Side-chain swaps in a minibinder against an HxlR-type helix-turn-helix protein

The target is a bacterial HTH hxlR-type domain-containing protein: MMNYLARRNLVHNCPLTATWAAIGGKWKMTIIYWLAETPRHFAALRRKLNDVSDGISEKVLTQQLSELVADGIITRRSTGAIPAPVVYSLSEYGNSVLPMLEAVKVWGARHLERTRAASGNAQGEMSCMAVRSLEDGLIIQR

The starting design is a helical minibinder of 70 residues: SLKEEFEEFKEKARKDGVSEEAFDEMFAMAKASFKKYFPEVSDEEAYPDSMLLLMDNYDYYLEEYKKKQQ

A model of the two together, with the target as the first chain:
């Protein structure tokens, strides 16, 4: 069987499709955002994802993390004195995704506002994390 | 999946001569190690972290097990 990266490259040569394959879907963008805040062990990351959604199973989170590692977007490593817990962190390459994710959030907020106006519903609270940096304008809202 | 990865890791350890009983004890040691770092995390929530901890620190736990068997 072809490896993960080779299979993705054979199916899609379009930059937009390549982006979707690497970070698309329900969970990967949100995982990247939480790891941008700080490296996290598995249980901590799962808790953050469950706070903003109906929840992610351990099986699904494992698969998402494995794919992000395989694509070089995050790293999995033990740091500190042995034995040290495994944490996931953004790689240097993974940090390069963050400006695009901010643009995606801005567009999504506009789309949510348009959808609420068309349906006549009162303005609802956004369910995904709104991030405002404590040092660079990111602040985490609950 | 991590469960599949862990089972493959366990099978490789068995082929290298580590009994299932020894492996289970090493896993118990890894669970205790994670609990020392994050005592507020329940054992159920920490199960994936414990699997990762054992796999990434395997040589350490194998040596600790051997010391206990003296």
């Amino acid at each position: 069987m072809m490896n993960y990266l080779a299979r993705r490259n054979l199916v899609h040569n379009c930059p937009l499709t390549a982006t979707w394959a690497a970070i698309g879907g329900k969970w990967k963008m949100t995982i990247i955002y939480w790891l941008a805040e700080t490296p996290r062990h598995f249980a901590a990351l799962r808790r953050k994802l469950n706070d903003v959604s109906d929840g992610i199973s351990e099986k699904v989170l494992t698969q998402q993390l494995s794919e992000l590692v395989a694509d070089g977007i995050i790293t999995r490593r033990s740091t500190g004195a042995i034995p040290a817990p495994v944490v996931y962190s953004l790689s240097e390459y993974g940090n390069s995704v963050l400006p695009m994710l901010e643009a995606v959030k801005v567009w999504g907020a506009r789309h949510l506002e348009r959808t609420r106006a068309a349906s006549g519903n009162a303005q609802g609270e956004m369910s995904c994390m709104a991030v405002r940096s404590l040092e660079d304008g990111l602040i985490i809202q609950r | 999946s991590l469960k599949e990865e862990f089972e493959e890791f366990k099978e490789k350890a068995r082929k290298d001569g580590v009994s299932e009983e020894a492996f289970d004890e090493m896993f118990a040691m890894a669970k205790a190690s994670f609990k020392k770092y994050f005592p507020e995390v329940s054992d159920e929530e920490a199960y994936p972290d414990s699997m990762l901890l054992l796999m990434d620190n395997y040589d350490y736990y194998l040596e600790e097990y051997k010391k206990k068997q003296q």

The site on the target includes a helical patch (Phe42, Ala43, Ala44 and Arg47) with His41 just before it, strand residues Arg76 and Tyr88, and a nonpolar loop from Ile82 to Val86. Glu58 and Thr62 add further helical surface. The binder meets this site mainly with its third helix, assisted by its second helix and the loop between them.

Every structure and outcome here is a computed prediction, and none is a laboratory measurement. Each trial is compared with the incumbent, the best design so far.

Trial 1 pairs F38L in the binder's loop with E45M in its third helix. For this variant, we'd expect binding to be far weaker than the starting design's. Leu38 lies against the target's Ala43 and Ala44, whereas Phe38 covered His41 and Pro85. Met45 rests on the target's Arg46 and gives up the salt bridge from Glu45 to Arg47. Several other contacts fade too, and the two swaps' effects cannot be separated.

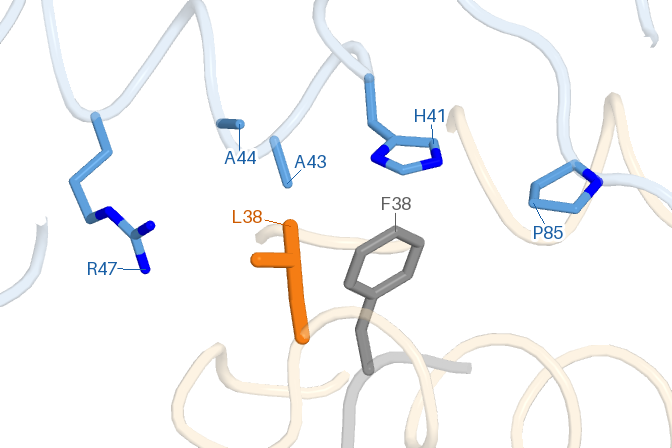
F38L near the target's His41, Ala43, Ala44, Arg47 and Pro85, with the old side chain gray, the new one orange and target residues blue. Dashes in these pictures mark polar contacts in a single prediction; only those that persist from model to model count as bonds in the text.

Trial 2 makes the single swap F38D. The mutation is predicted to boost affinity for the target. Asp38 leaves the target's Pro85 but stays against His41, hydrogen-bonds to it and forms a salt bridge with Arg47. A small carboxylate seems to suit these polar partners better than a phenyl ring does, even though the binder's Glu45 and Asp56 lose their salt bridges. F38D is carried forward.

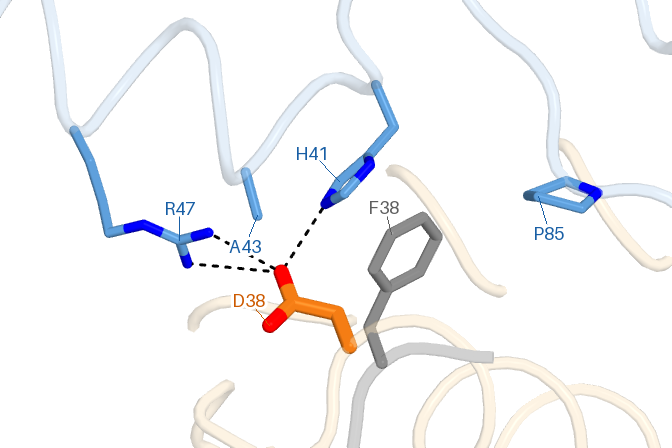
F38D with the target's His41, Ala43, Arg47 and Pro85.

Trial 3 tests F34L in the second helix. It leaves predicted binding about unchanged. Phe34 lies against the target's His41 and Pro85, while the smaller leucine only grazes His41. The binder's Glu45 regains its bridge to Arg47 and its Asp49 gains a hydrogen bond to His41, which may compensate. The incumbent keeps Phe34.

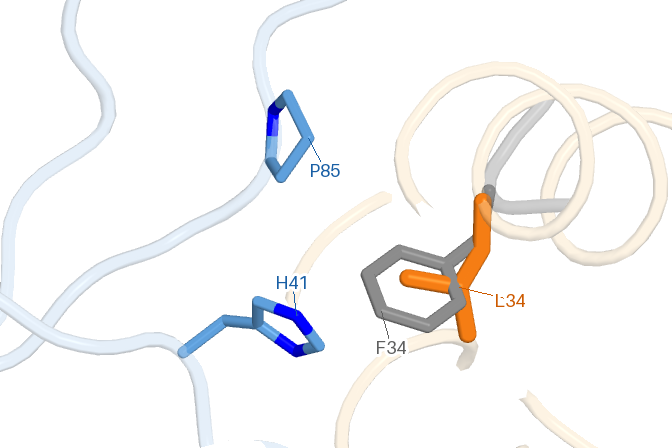
F34L with the target's His41 and Pro85.

Trial 4 introduces P48F in the third helix. Here we'd expect binding to be weaker than the incumbent's. Phenylalanine touches the same target residues as proline, Phe42 and Glu58, and the binder's Asp56 even recovers its bridge to Arg76. The contacts do not explain the decline, though an aromatic ring may be too bulky here. Pro48 stays.

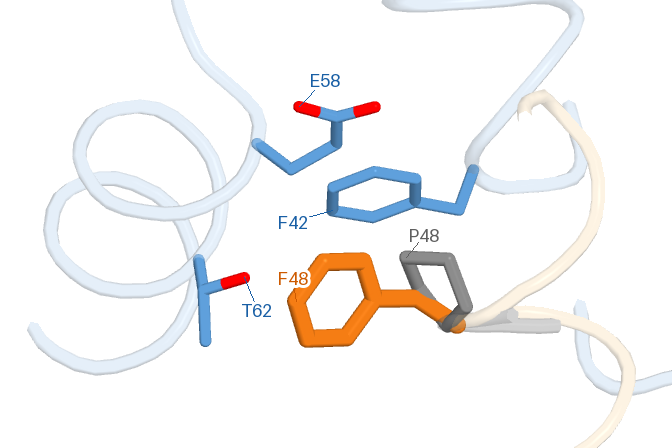
P48F with the target's Phe42, Glu58 and Thr62.

Trial 5 combines Y37N, in the second helix, with P48Y. These mutations are predicted to compromise affinity severely. Asn37 keeps little of tyrosine's contact with the target's Pro85, Tyr48 meets Phe42 and Glu58 as proline did, and the binder's Asp38 no longer packs against His41. The result echoes the earlier ring at position 48, but either swap could be responsible, and neither is kept.

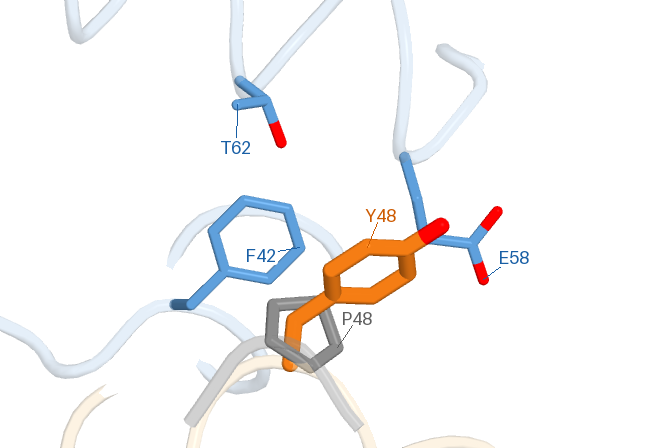
P48Y with the target's Phe42, Glu58 and Thr62.

Trial 6 makes E45K and D49E, both in the third helix. The pair greatly weakens predicted binding. The variant cannot be placed reliably on the target, so only the old contacts can be read. Glu45 merely brushes the target's Ala43, whereas Asp49 nestles against His41 and Phe42 and hydrogen-bonds to the backbone of Phe42 and Ala43. An extra methylene could spoil that geometry, or lysine could be unwelcome near the target's arginines. The incumbent stands.

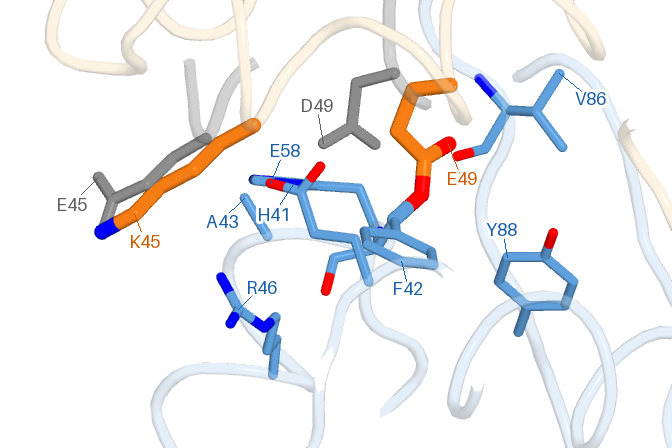
D49E and E45K with the target's His41, Phe42, Ala43, Arg46, Glu58, Val86 and Tyr88.

Trial 7 tries D56T, farther along the same helix. For this variant, we'd expect binding on par with the incumbent's. Both side chains rest on the target's Val86. Asp56 has no salt bridge in this incumbent, which may be why its charge is dispensable. The swap is not adopted.

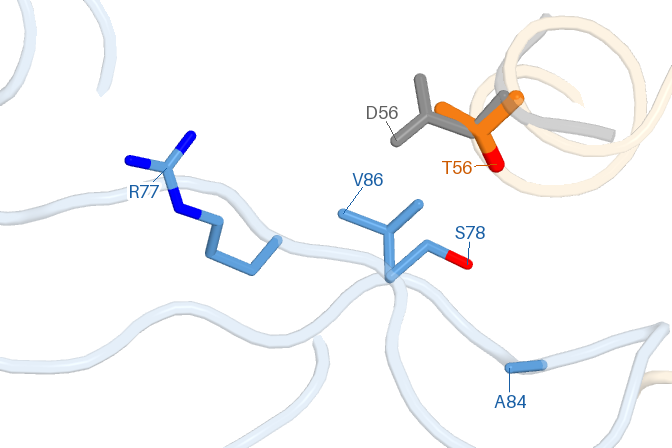
D56T with the target's Arg77, Ser78, Ala84 and Val86.

Trial 8 makes L53M, in the middle of the third helix. The mutation is predicted to raise affinity. Leucine contacts the target's Pro83 and Ala84, and methionine keeps both while also reaching Pro85. Its longer, unbranched chain probably follows the nonpolar loop more closely. The incumbent now carries F38D and L53M.

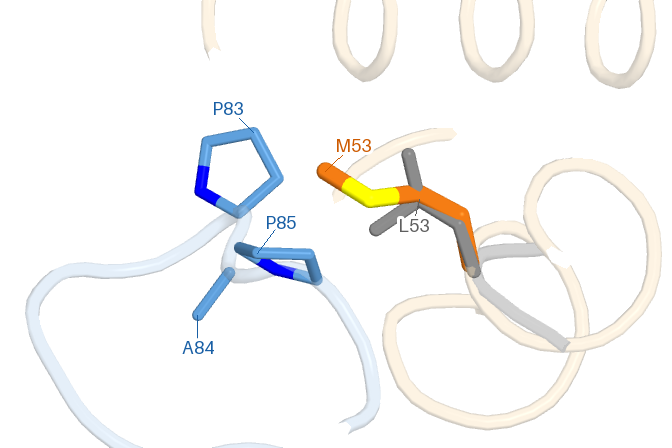
L53M with the target's Pro83, Ala84 and Pro85.

Trial 9 applies the same exchange next door, L52M. Modelled binding stays about the same. Leu52 sits against the target's Arg76, Val86 and Tyr88, while Met52 keeps Val86 and trades the others for Phe42. The salt bridge to Arg76 passes from the binder's Glu5 to its Asp56. These look like even trades, and Leu52 remains.

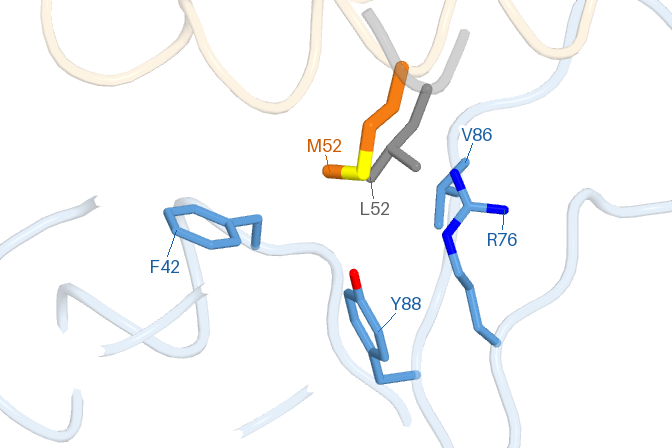
L52M with the target's Phe42, Arg76, Val86 and Tyr88.

Trial 10 tests E45Y. We'd expect this variant to bind about as well as the incumbent, in which Glu45 again forms a salt bridge with the target's Arg47. Tyrosine instead spreads over Ala43, Arg46 and Arg47 and hydrogen-bonds to Asn50. Touching more of the target brings no evident gain, and the swap is set aside.

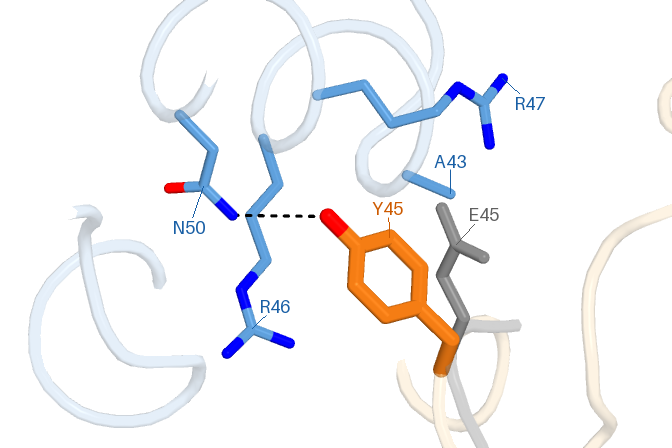
E45Y with the target's Ala43, Arg46, Arg47 and Asn50.

Trial 11 makes Y60M, late in the third helix. The mutation is predicted to lower affinity. Tyr60 spans the target's Ile82 and Pro83, but methionine holds only Pro83. The binder's Asn57 also loses its hydrogen bond to the backbone of Ala84, although its Tyr37 picks up contact with that residue. The broad ring may help seat the loop, and it stays.

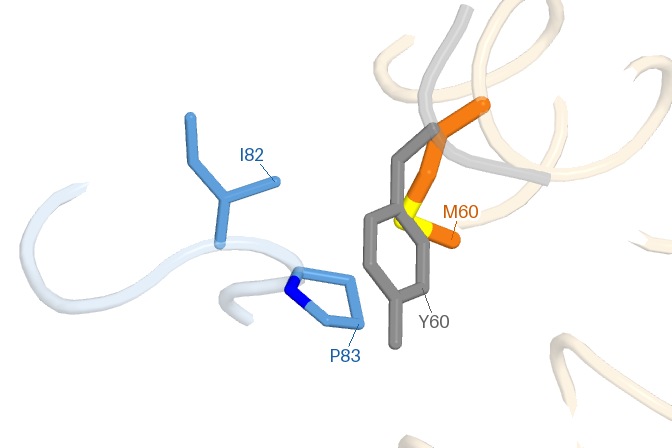
Y60M with the target's Ile82 and Pro83.

Trial 12 combines Y37V with P48I. Together they strengthen predicted binding. Val37 keeps contact with the target's Pro85 but lacks the hydrogen bond Tyr37 makes to the backbone of Pro83. Ile48 keeps Phe42 and leaves Glu58, and the binder's Phe34 slips off Pro85. These losses do not explain the gain. Aliphatic groups may simply fit better, or removing proline may steady the helix, but neither swap can be credited alone. Both join the incumbent.

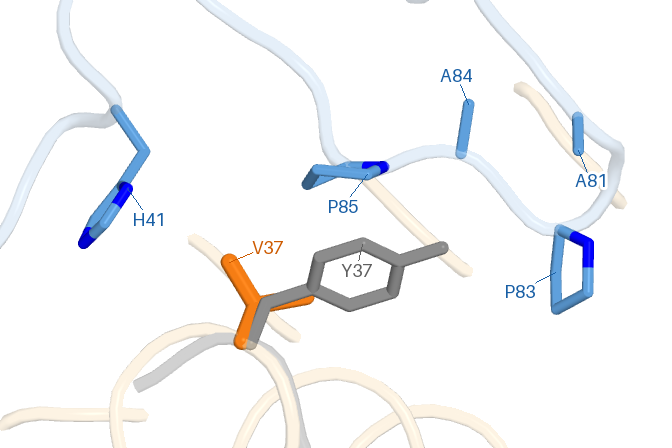
Y37V with the target's His41, Ala81, Pro83, Ala84 and Pro85.

Trial 13 places D38Y and E40W in the binder's loop. For this variant, we'd expect weaker binding than the incumbent's. Tyr38 lies on the target's His41 and Pro85, as the original phenylalanine did, without aspartate's hydrogen bond to His41 or bridge to Arg47. Glu40 has no lasting contact, and Trp40 only skims Arg47. Despite gains elsewhere, losing the carboxylate is a plausible cause, consistent with trial 2, though Trp40 may contribute. Neither swap is kept.

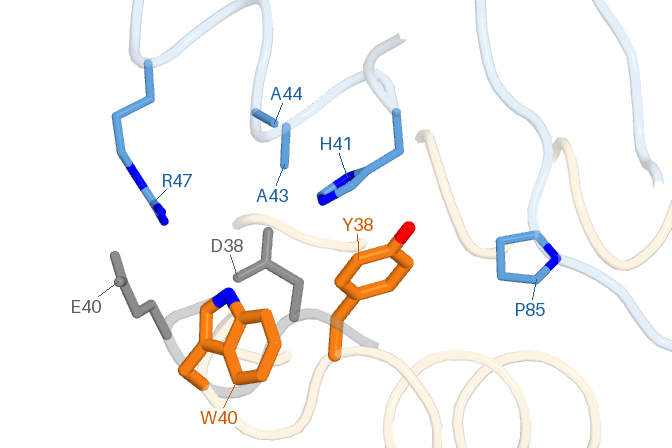
D38Y and E40W with the target's His41, Ala43, Ala44, Arg47 and Pro85.

Trial 14 makes E45Q. The mutation is predicted to leave affinity much as it is. In this incumbent Glu45 only brushes the target's Ala43 and Glu58, and glutamine does likewise. As with tyrosine, the negative charge here appears optional. Glu45 is retained.

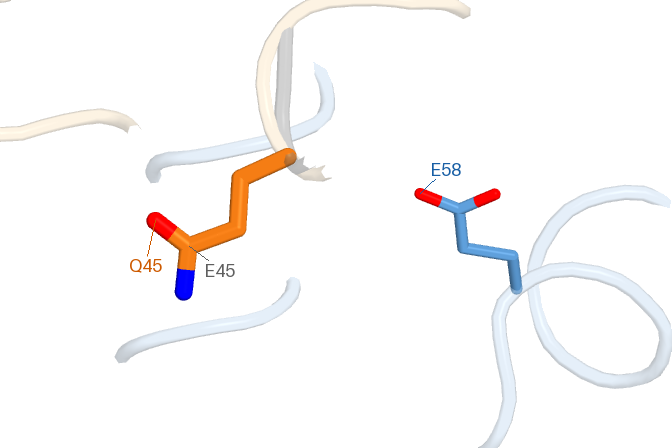
E45Q with the target's Glu58.

Trial 15 introduces L52W. It weakens predicted binding. Tryptophan meets the target's Arg76 and Val86, as leucine now does, but the salt bridges from the binder's Glu5 to Arg76 and Asp38 to Arg47 disappear. Other contacts form, including a bridge from the binder's Glu45 to Arg47. Since methionine is tolerated, the bulky indole may be shifting the interface. Leu52 stays.

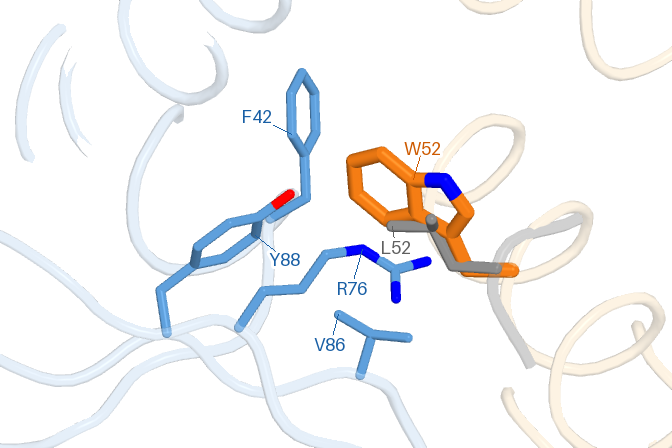
L52W with the target's Phe42, Arg76, Val86 and Tyr88.

Trial 16 tests Y60Q. We'd expect this variant to bind more weakly than the incumbent. Glutamine keeps the target's Ile82 but loses Pro83. The binder's Asn57 and Tyr61 also leave Pro83, and Asn57 loses its backbone hydrogen bond to Ala84, while the binder's Ser33 and Phe34 gain loop contacts. Like methionine, glutamine seems unable to cover both residues as the ring does. Tyr60 stays.

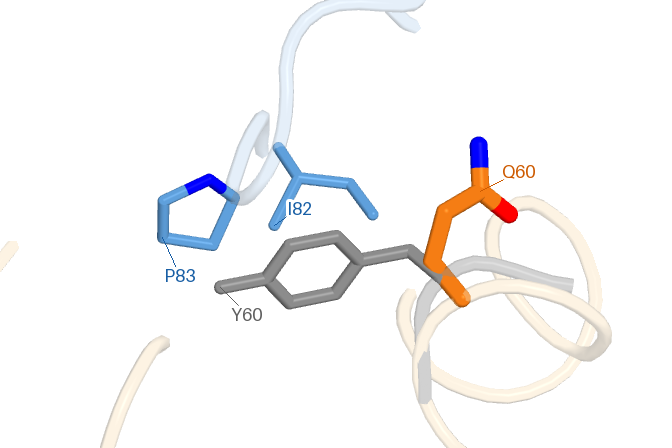
Y60Q with the target's Ile82 and Pro83.

The best design overall carries Y37V, F38D, P48I and L53M. Its interface is modelled with confidence, and it is predicted to bind far more strongly than the starting design: SLKEEFEEFKEKARKDGVSEEAFDEMFAMAKASFKKVDPEVSDEEAYIDSMLMLMDNYDYYLEEYKKKQQ

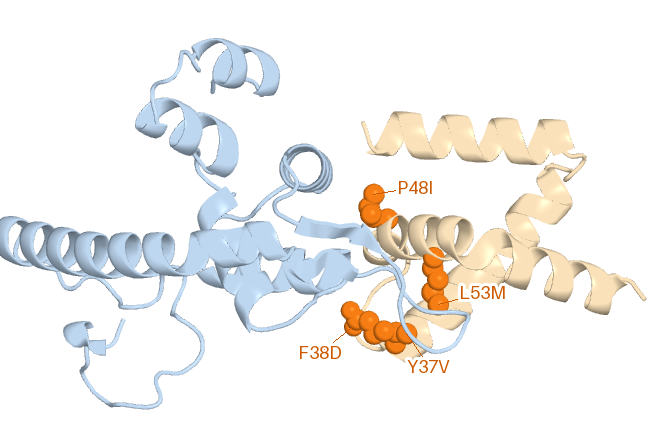
The whole final complex, with the target pale blue, the binder pale orange and side chains that differ from the start as orange spheres.

Against this target, the predictions favor polar anchors around His41 and nonpolar cover over the loop from Ile82 to Val86. For the anchors, they favor aspartate at binder position 38, facing the target's His41 and Arg47. The best design also keeps Asp49 hydrogen-bonded to the backbone of the target's Phe42 and Ala43, although that residue is never changed alone. Over the loop, they favor methionine at 53 and tyrosine at 60, whose neighbor Asn57 bonds to the backbone of the target's Ala84. Valine at 37 and isoleucine at 48, facing the target's Pro85 and Phe42, are favored as a pair. Position 52 accepts a medium-sized nonpolar chain, leucine or methionine.

Positions 34, 45 and 56 tolerate the single swaps tried but gain nothing from them. The predictions discourage aromatic rings at 38 and 48, tryptophan at 52, slender replacements for Tyr60, and the pairings F38L with E45M and E45K with D49E.